Mutating a minibinder against an ArsR family regulator

The starting design is a 92-residue minibinder with three helices, and its target is an ArsR family transcriptional regulator from Bacteroidota. Every structure and binding effect described here comes from computer predictions of the complex, with nothing measured at the bench.

Target sequence: METMLSERVGAEKLLRASEMLKVAAHPQRLAILDLLGTKERICVRDLVELLGIEQAILSQHLTLMRDKGLLEVERSGKYSYYHVAQPSFLKIIKDLESCCERL

Starting design: SPLSSSEIRRLARRIFRAALRRLREEVEEAGDNFDDETIYAILLTYFVGLVAASYYRMYGGGGDEEEDEDFERDFEEFERIFQELLRRIIAQ

Predicted complex (target, then binder):
Amino acid sequence: METMLSERVGAEKLLRASEMLKVAAHPQRLAILDLLGTKERICVRDLVELLGIEQAILSQHLTLMRDKGLLEVERSGKYSYYHVAQPSFLKIIKDLESCCERL
Amino acid sequence: SPLSSSEIRRLARRIFRAALRRLREEVEEAGDNFDDETIYAILLTYFVGLVAASYYRMYGGGGDEEEDEDFERDFEEFERIFQELLRRIIAQ
Repeated sequence: METMLSERVGAEKLLRASEMLKVAAHPQRLAILDLLGTKERICVRDLVELLGIEQAILSQHLTLMRDKGLLEVERSGKYSYYHVAQPSFLKIIKDLESCCERL
Repeated sequence: SPLSSSEIRRLARRIFRAALRRLREEVEEAGDNFDDETIYAILLTYFVGLVAASYYRMYGGGGDEEEDEDFERDFEEFERIFQELLRRIIAQ
């Protein structure tokens, strides 16, 4: 069974992964990542509709996650679409969810 | 807040135990000793990740402004409890 990141990597990679997880360690940011695990990319309007998070709060999360390297944004017409910058990070999120279920 | 102070402490203890179990698995899989800084970083990372995941489950995948403020306040208490629990292990 694969563990998160430490199996085959040194301390430096683990420290980088821990910083990404600290940014993701918020329930609303996990909700965003969970949706992006199923939808590939999403615009802000759809995120507001699906999550029910007030748009100003959602925008703050998206900006933080982009600035810290978790998400990337692409503009297409009038809309900005967000996706996970490193898709392998979604596996880490799923491992956390599995561990949380066993609590 | 969805949790009382006593519920936060109980959950924090369960999460800390789970984070320690994950740390032990990481150390055994790697086959090397990690220095104290790396051990601390791994343990803290699993702990904070599990706190966030627990609140995500409680909110049903979303939340409002009040739930976000509640999480931020509760998170400070979780961090304090983490430090208490860590100190007890080191003192043994």

The binder lies against the target mainly through its second helix. Along it, T38, I42 and T45 follow the target helix that runs from A11 to L21. Binder A52 and Y56 meet the target stretch from A25 to D34, while binder L50, A53 and R57 face the target's C-terminal helix around C100. The binder's first helix reaches target L103, and its third sits beside target H26 and P27. Each design below is compared with the reference, meaning the best design so far, which at first is this one.

1. T38E is predicted to diminish binding. In the reference, binder T38 rests against target A11, and with glutamate there the model cannot place the binder with confidence. A longer, charged side chain may be hard to fit beside that alanine as the binder currently sits. The starting design remains the reference.

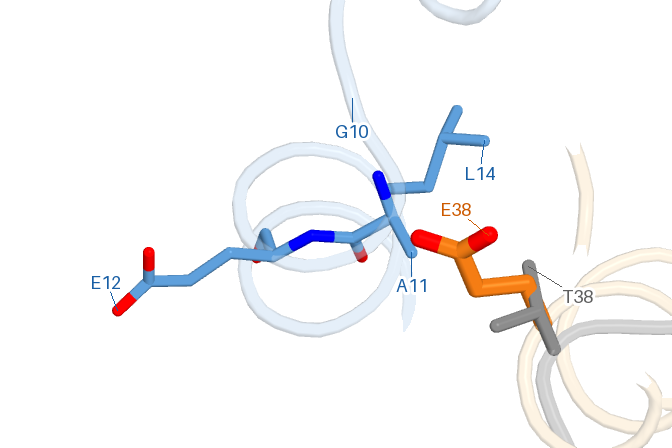
T38E overlaid on the reference pose near target G10, A11, E12 and L14, with the old side chain in gray, the new one in orange and target residues in blue. Dashes in these pictures mark polar contacts in a single prediction; the text goes by what most predictions agree on, which may be fewer bonds.

2. S6E is predicted to be helpful, and this design becomes the reference. Neither serine nor glutamate at this spot in the binder's first helix keeps a steady contact with the target. Elsewhere, binder Y59 loses touch with target P27, so the contacts do not explain the gain.

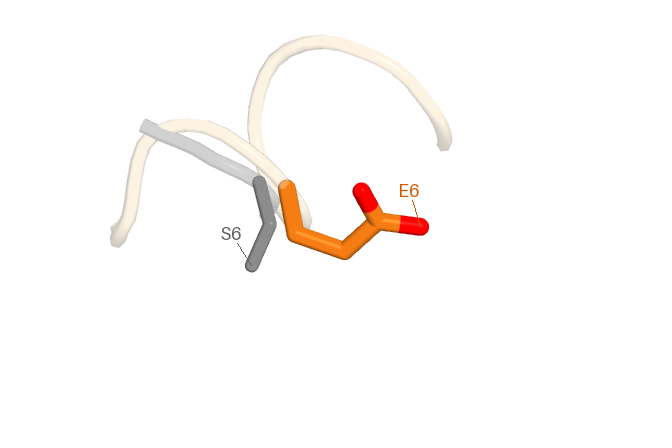
S6E on the binder, with no target residue near enough to draw.

3. R57E is predicted to be very harmful. Binder R57 lies against target C100 and E101, whereas the mutant has no reliable placement. Reversing the charge would put one acidic side chain next to another, so repulsion from target E101 is a likely cause.

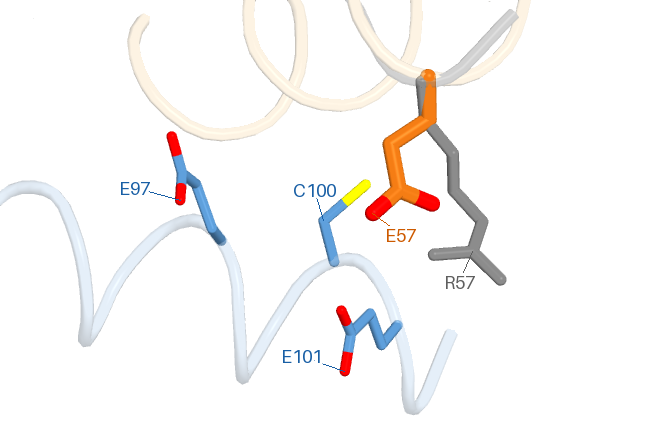
R57E beside target E97, C100 and E101.

4. With R14Y+A52Y+G61Q, predicted binding diminishes sharply. Binder R14 normally touches target L103 and hydrogen-bonds to its backbone, binder A52 nestles against target A25 and H26, and binder G61 only grazes the surface. The new complex is too uncertain to read. A tyrosine ring could crowd the space that the alanine occupies, but the three effects cannot be separated here.

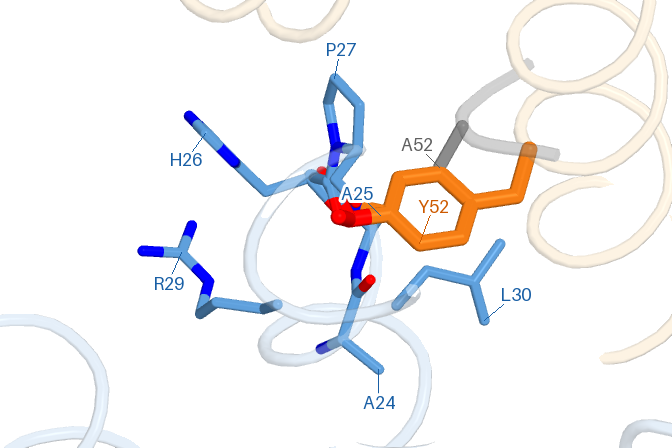
A52Y among target A24, A25, H26, P27, R29 and L30.

5. L50E+F71V+E72R is also predicted to do considerable harm, and it yields no dependable pose. In the reference, binder L50 sits against target L96, C99 and C100, binder F71 covers target H26 and P27, and binder E72 brushes that same histidine. Putting a charge into a nonpolar patch and removing an aromatic ring could each be costly, though no single mutation can be blamed.

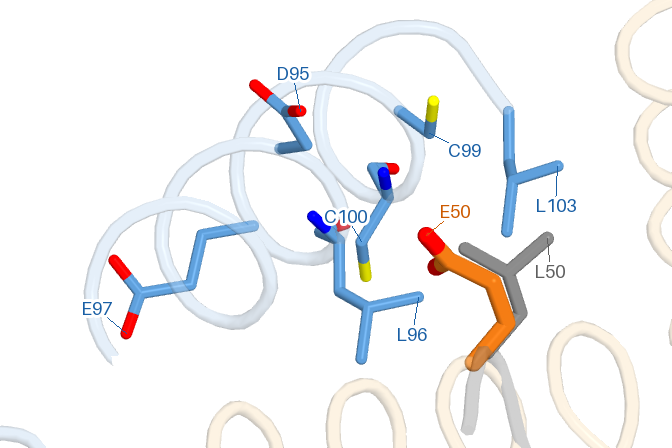
L50E overlaid on the reference pose near target L96, C99, C100 and L103.

6. A41G is predicted to boost binding and joins S6E in the reference. Binder A41, in the second helix, lightly touches target L15 and S18, and glycine keeps only the faint contact with S18. Binder Y59 also takes over from Y55 against target P27. Losing a methyl group may let the helix settle a little differently, even though glycine usually makes a helix less stable.

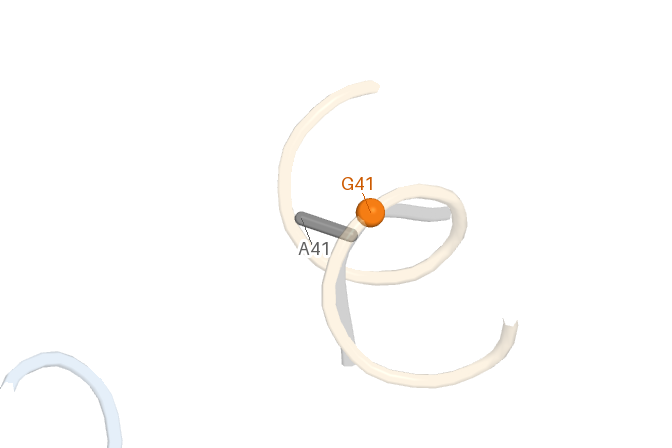
A41G with the earlier binder overlaid on the new pose and no target residue near enough to draw.

7. F34H is predicted to diminish binding greatly. Binder F34, in the loop between the first two helices, leans on target A11, and the histidine version cannot be positioned reliably. Histidine keeps a ring but is smaller and more polar, which probably suits this nonpolar contact less well.

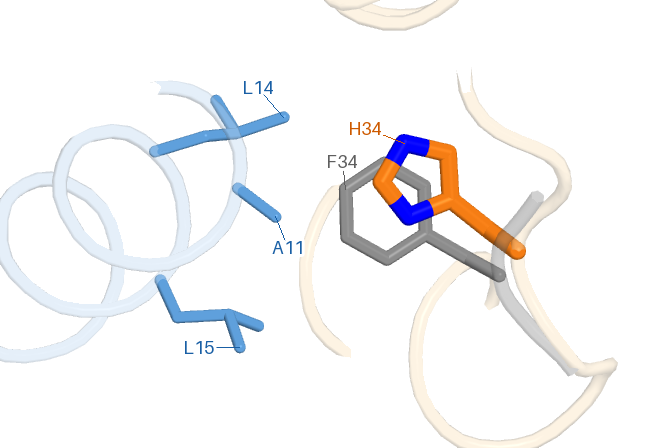
F34H overlaid on the reference pose near target A11, L14 and L15.

8. The combination S54K+Y56W+D68Y is predicted to be highly harmful. Binder Y56 spans target P27, L30, A31 and D34 and hydrogen-bonds to that aspartate. Binder D68 hydrogen-bonds to target H26, while binder S54 skims target C100 and L103. No trustworthy arrangement emerges with the three larger side chains. Crowding and lost hydrogen bonds are both plausible, and their shares are unknown.

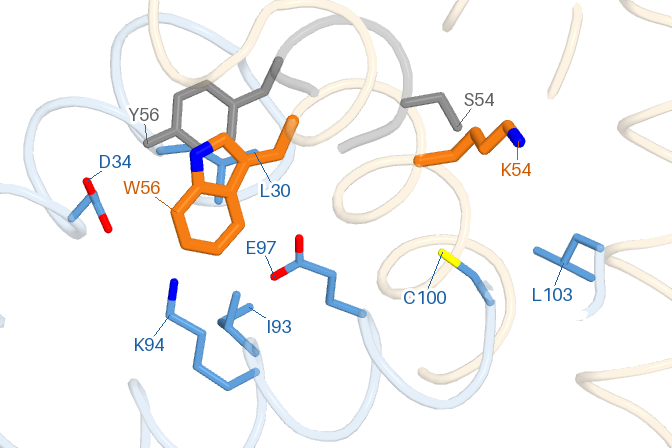
Y56W and S54K with nearby target residues, including L30, D34, E97, C100 and L103.

9. Y56T on its own is predicted to diminish binding severely, leaving the binder's position in doubt. Threonine has a hydroxyl too, but it is probably too short to reach target D34 or to cover target P27, L30 and A31 as the tyrosine does. The site seems to reward a ring and a hydrogen-bonding tip together.

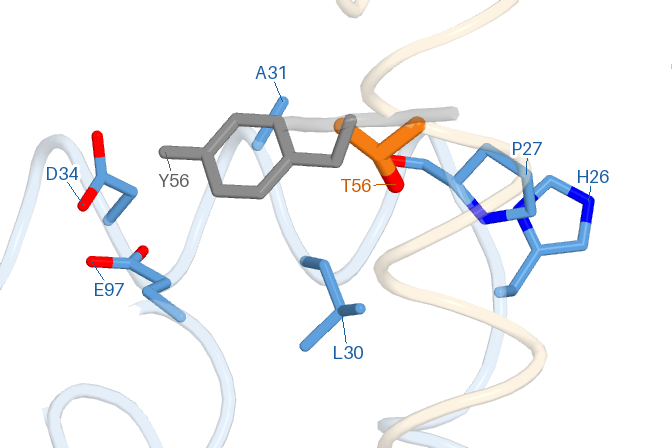
Y56T near target P27, L30, A31 and D34.

10. L50G is predicted to be very harmful. Glycine removes the whole side chain that meets target L96, C99 and C100, and the model finds no convincing complex. The likely cost is lost hydrophobic packing, perhaps along with a floppier second helix.

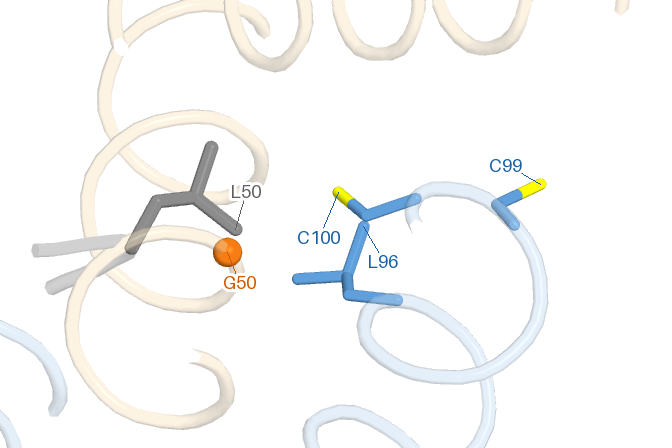
L50G facing target L96, C99 and C100.

11. For I42E+Y46E+F71D, the prediction is much diminished binding, with no clear placement on the target. Binder I42 rests on target L14, binder Y46 just reaches that leucine, and binder F71 lies over target H26 and P27. All three become acids, which are expensive to shield from water. That probably works against these largely nonpolar contacts, though this design cannot show which matters most.

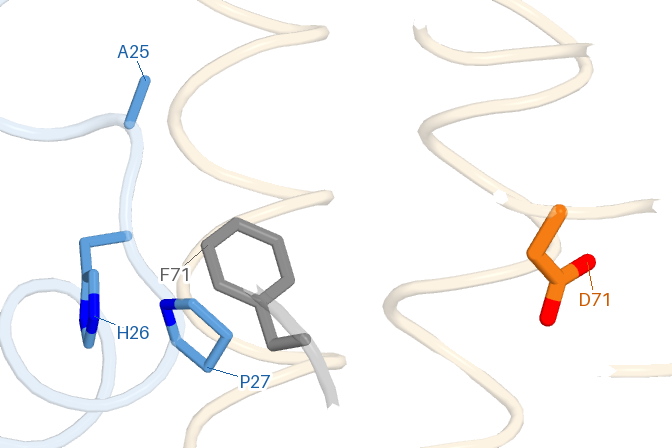
F71D overlaid on the reference pose near target A25, H26 and P27.

12. L50V is predicted to be strongly harmful, and its pose is uncertain. Valine is still hydrophobic, but it is shorter than leucine and branches closer to the backbone. Together with the glycine result, this suggests that binder position 50 needs leucine's reach and shape to meet target L96, C99 and C100.

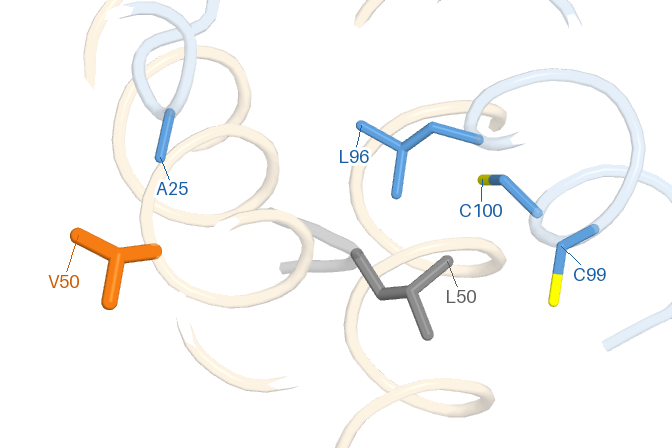
L50V overlaid on the reference pose near target A25, L96, C99 and C100.

13. A52V is predicted to diminish binding by a wide margin. Binder A52 fits against the target loop at A25 and H26, and with valine the model no longer settles on a fit. There may simply be no room for two more methyl groups, a reading consistent with the design that carries tyrosine here.

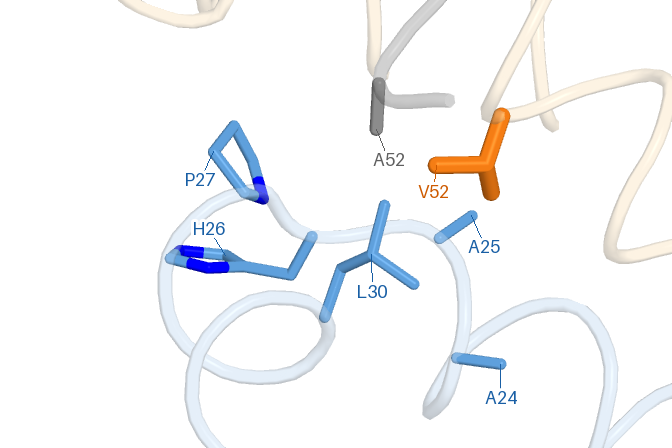
A52V beside target A24, A25, H26, P27 and L30.

14. A30S is predicted to do serious harm. Binder A30, in the first helix, has no consistent target contact in the reference, yet the serine version cannot be placed with any assurance. The contacts offer no explanation for so large an effect.

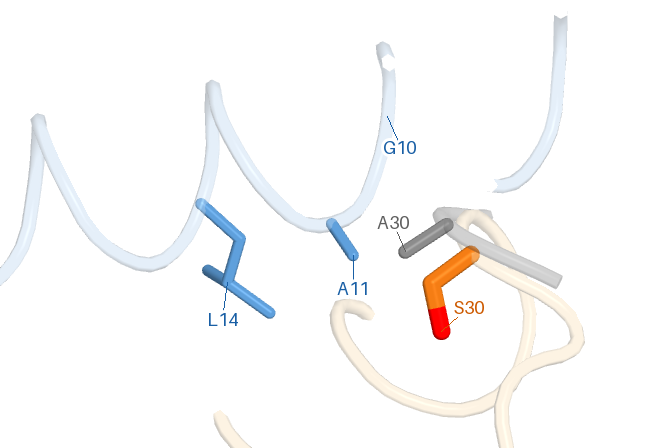
A30S overlaid on the reference pose near target G10, A11 and L14.

15. D35S+T38E+D70E is predicted to boost binding greatly, and all three mutations enter the reference. Where binder T38 only grazes target L15, E38 lies against it and forms a salt bridge with target R8. Nearby, binder A30 now meets target G10, and binder D32 touches target R8 and hydrogen-bonds to the backbone of target G10. Binder positions 35 and 70 make no steady contact before or after. Since T38E alone is predicted to be harmful in the starting design, its effect seems to depend on the surrounding sequence. Removing the nearby negative charge of binder D35 might help, but no design isolates that change.

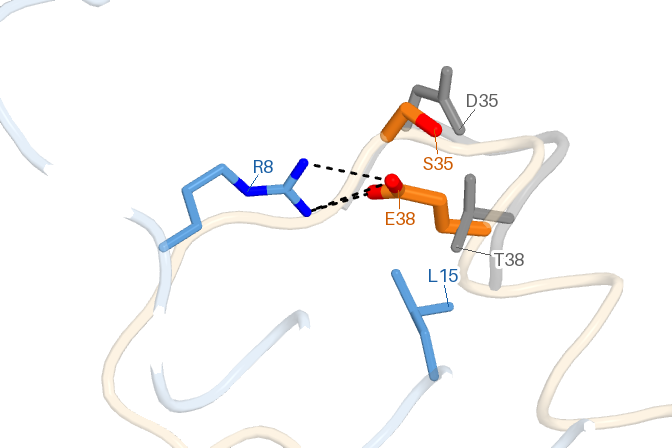
T38E and D35S with target R8 and L15.

16. F71I is predicted to be highly harmful. Binder F71, in the third helix, lies across target H26 and P27, and the isoleucine version gives no credible pose. Flat aromatic rings pair well with histidine and proline, and a branched aliphatic side chain probably cannot reproduce that fit.

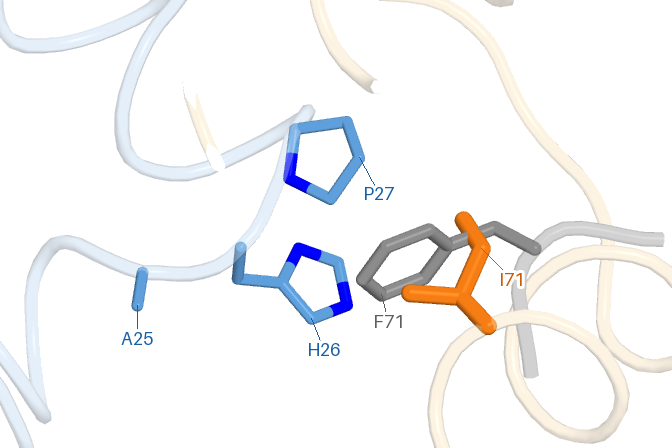
F71I beside target A25, H26 and P27.

17. With A30T, binding is predicted to diminish steeply. Threonine loses the contact that binder A30 makes with target G10, and the adjoining loop lets go as well. Binder D32 no longer touches target R8 or bonds to the G10 backbone, and the backbone of binder N33 loses its hydrogen bond to target R8. As serine also fares badly, this position may need a small, nonpolar, helix-favoring residue to set up the loop.

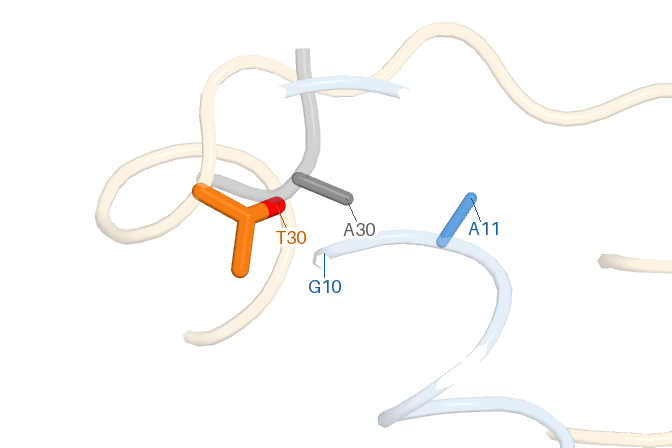
A30T near target G10 and A11.

The best design overall is design 15, which carries S6E+D35S+T38E+A41G+D70E. It is predicted to bind far better than the starting design, and its interface is modelled with confidence.

Final design: SPLSSEEIRRLARRIFRAALRRLREEVEEAGDNFSDEEIYGILLTYFVGLVAASYYRMYGGGGDEEEDEEFERDFEEFERIFQELLRRIIAQ

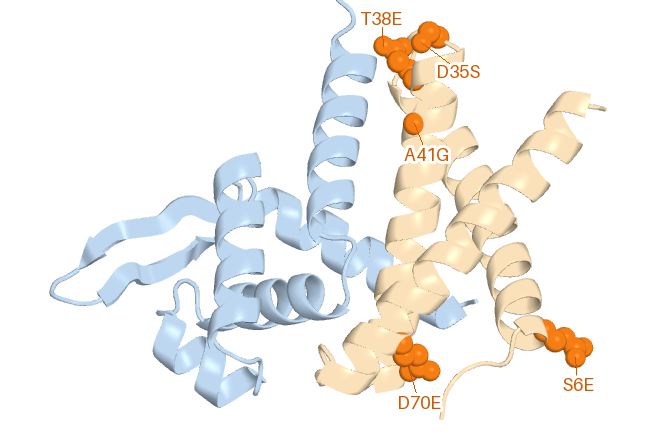
The whole final complex, with the target in pale blue, the binder in pale orange and the side chains that differ from the start as orange spheres.

Against this target, the predictions favor a closely fitted second helix. That means leucine at binder position 50 for the target's L96, C99 and C100 patch, a small alanine at 52 against target A25 and H26, tyrosine at 56 to reach target D34, and arginine at 57, which forms a salt bridge with target E101 in the final design. On either side, they favor phenylalanine at binder position 71, over target H26 and P27, and at 34, against target A11 and L14.

Near the target's N-terminus, the favored arrangement keeps alanine at binder position 30, lets binder D32 and N33 make hydrogen bonds, and pairs binder E38 with target R8. That glutamate is supported only in the company of the other retained mutations, among them S6E and A41G, whose predicted benefits have no clear contact explanation. The predictions argue against an acid facing target E101, charges on the nonpolar contacts, shorter side chains at binder positions 50, 56 and 71, and even modest growth at 30 or 52.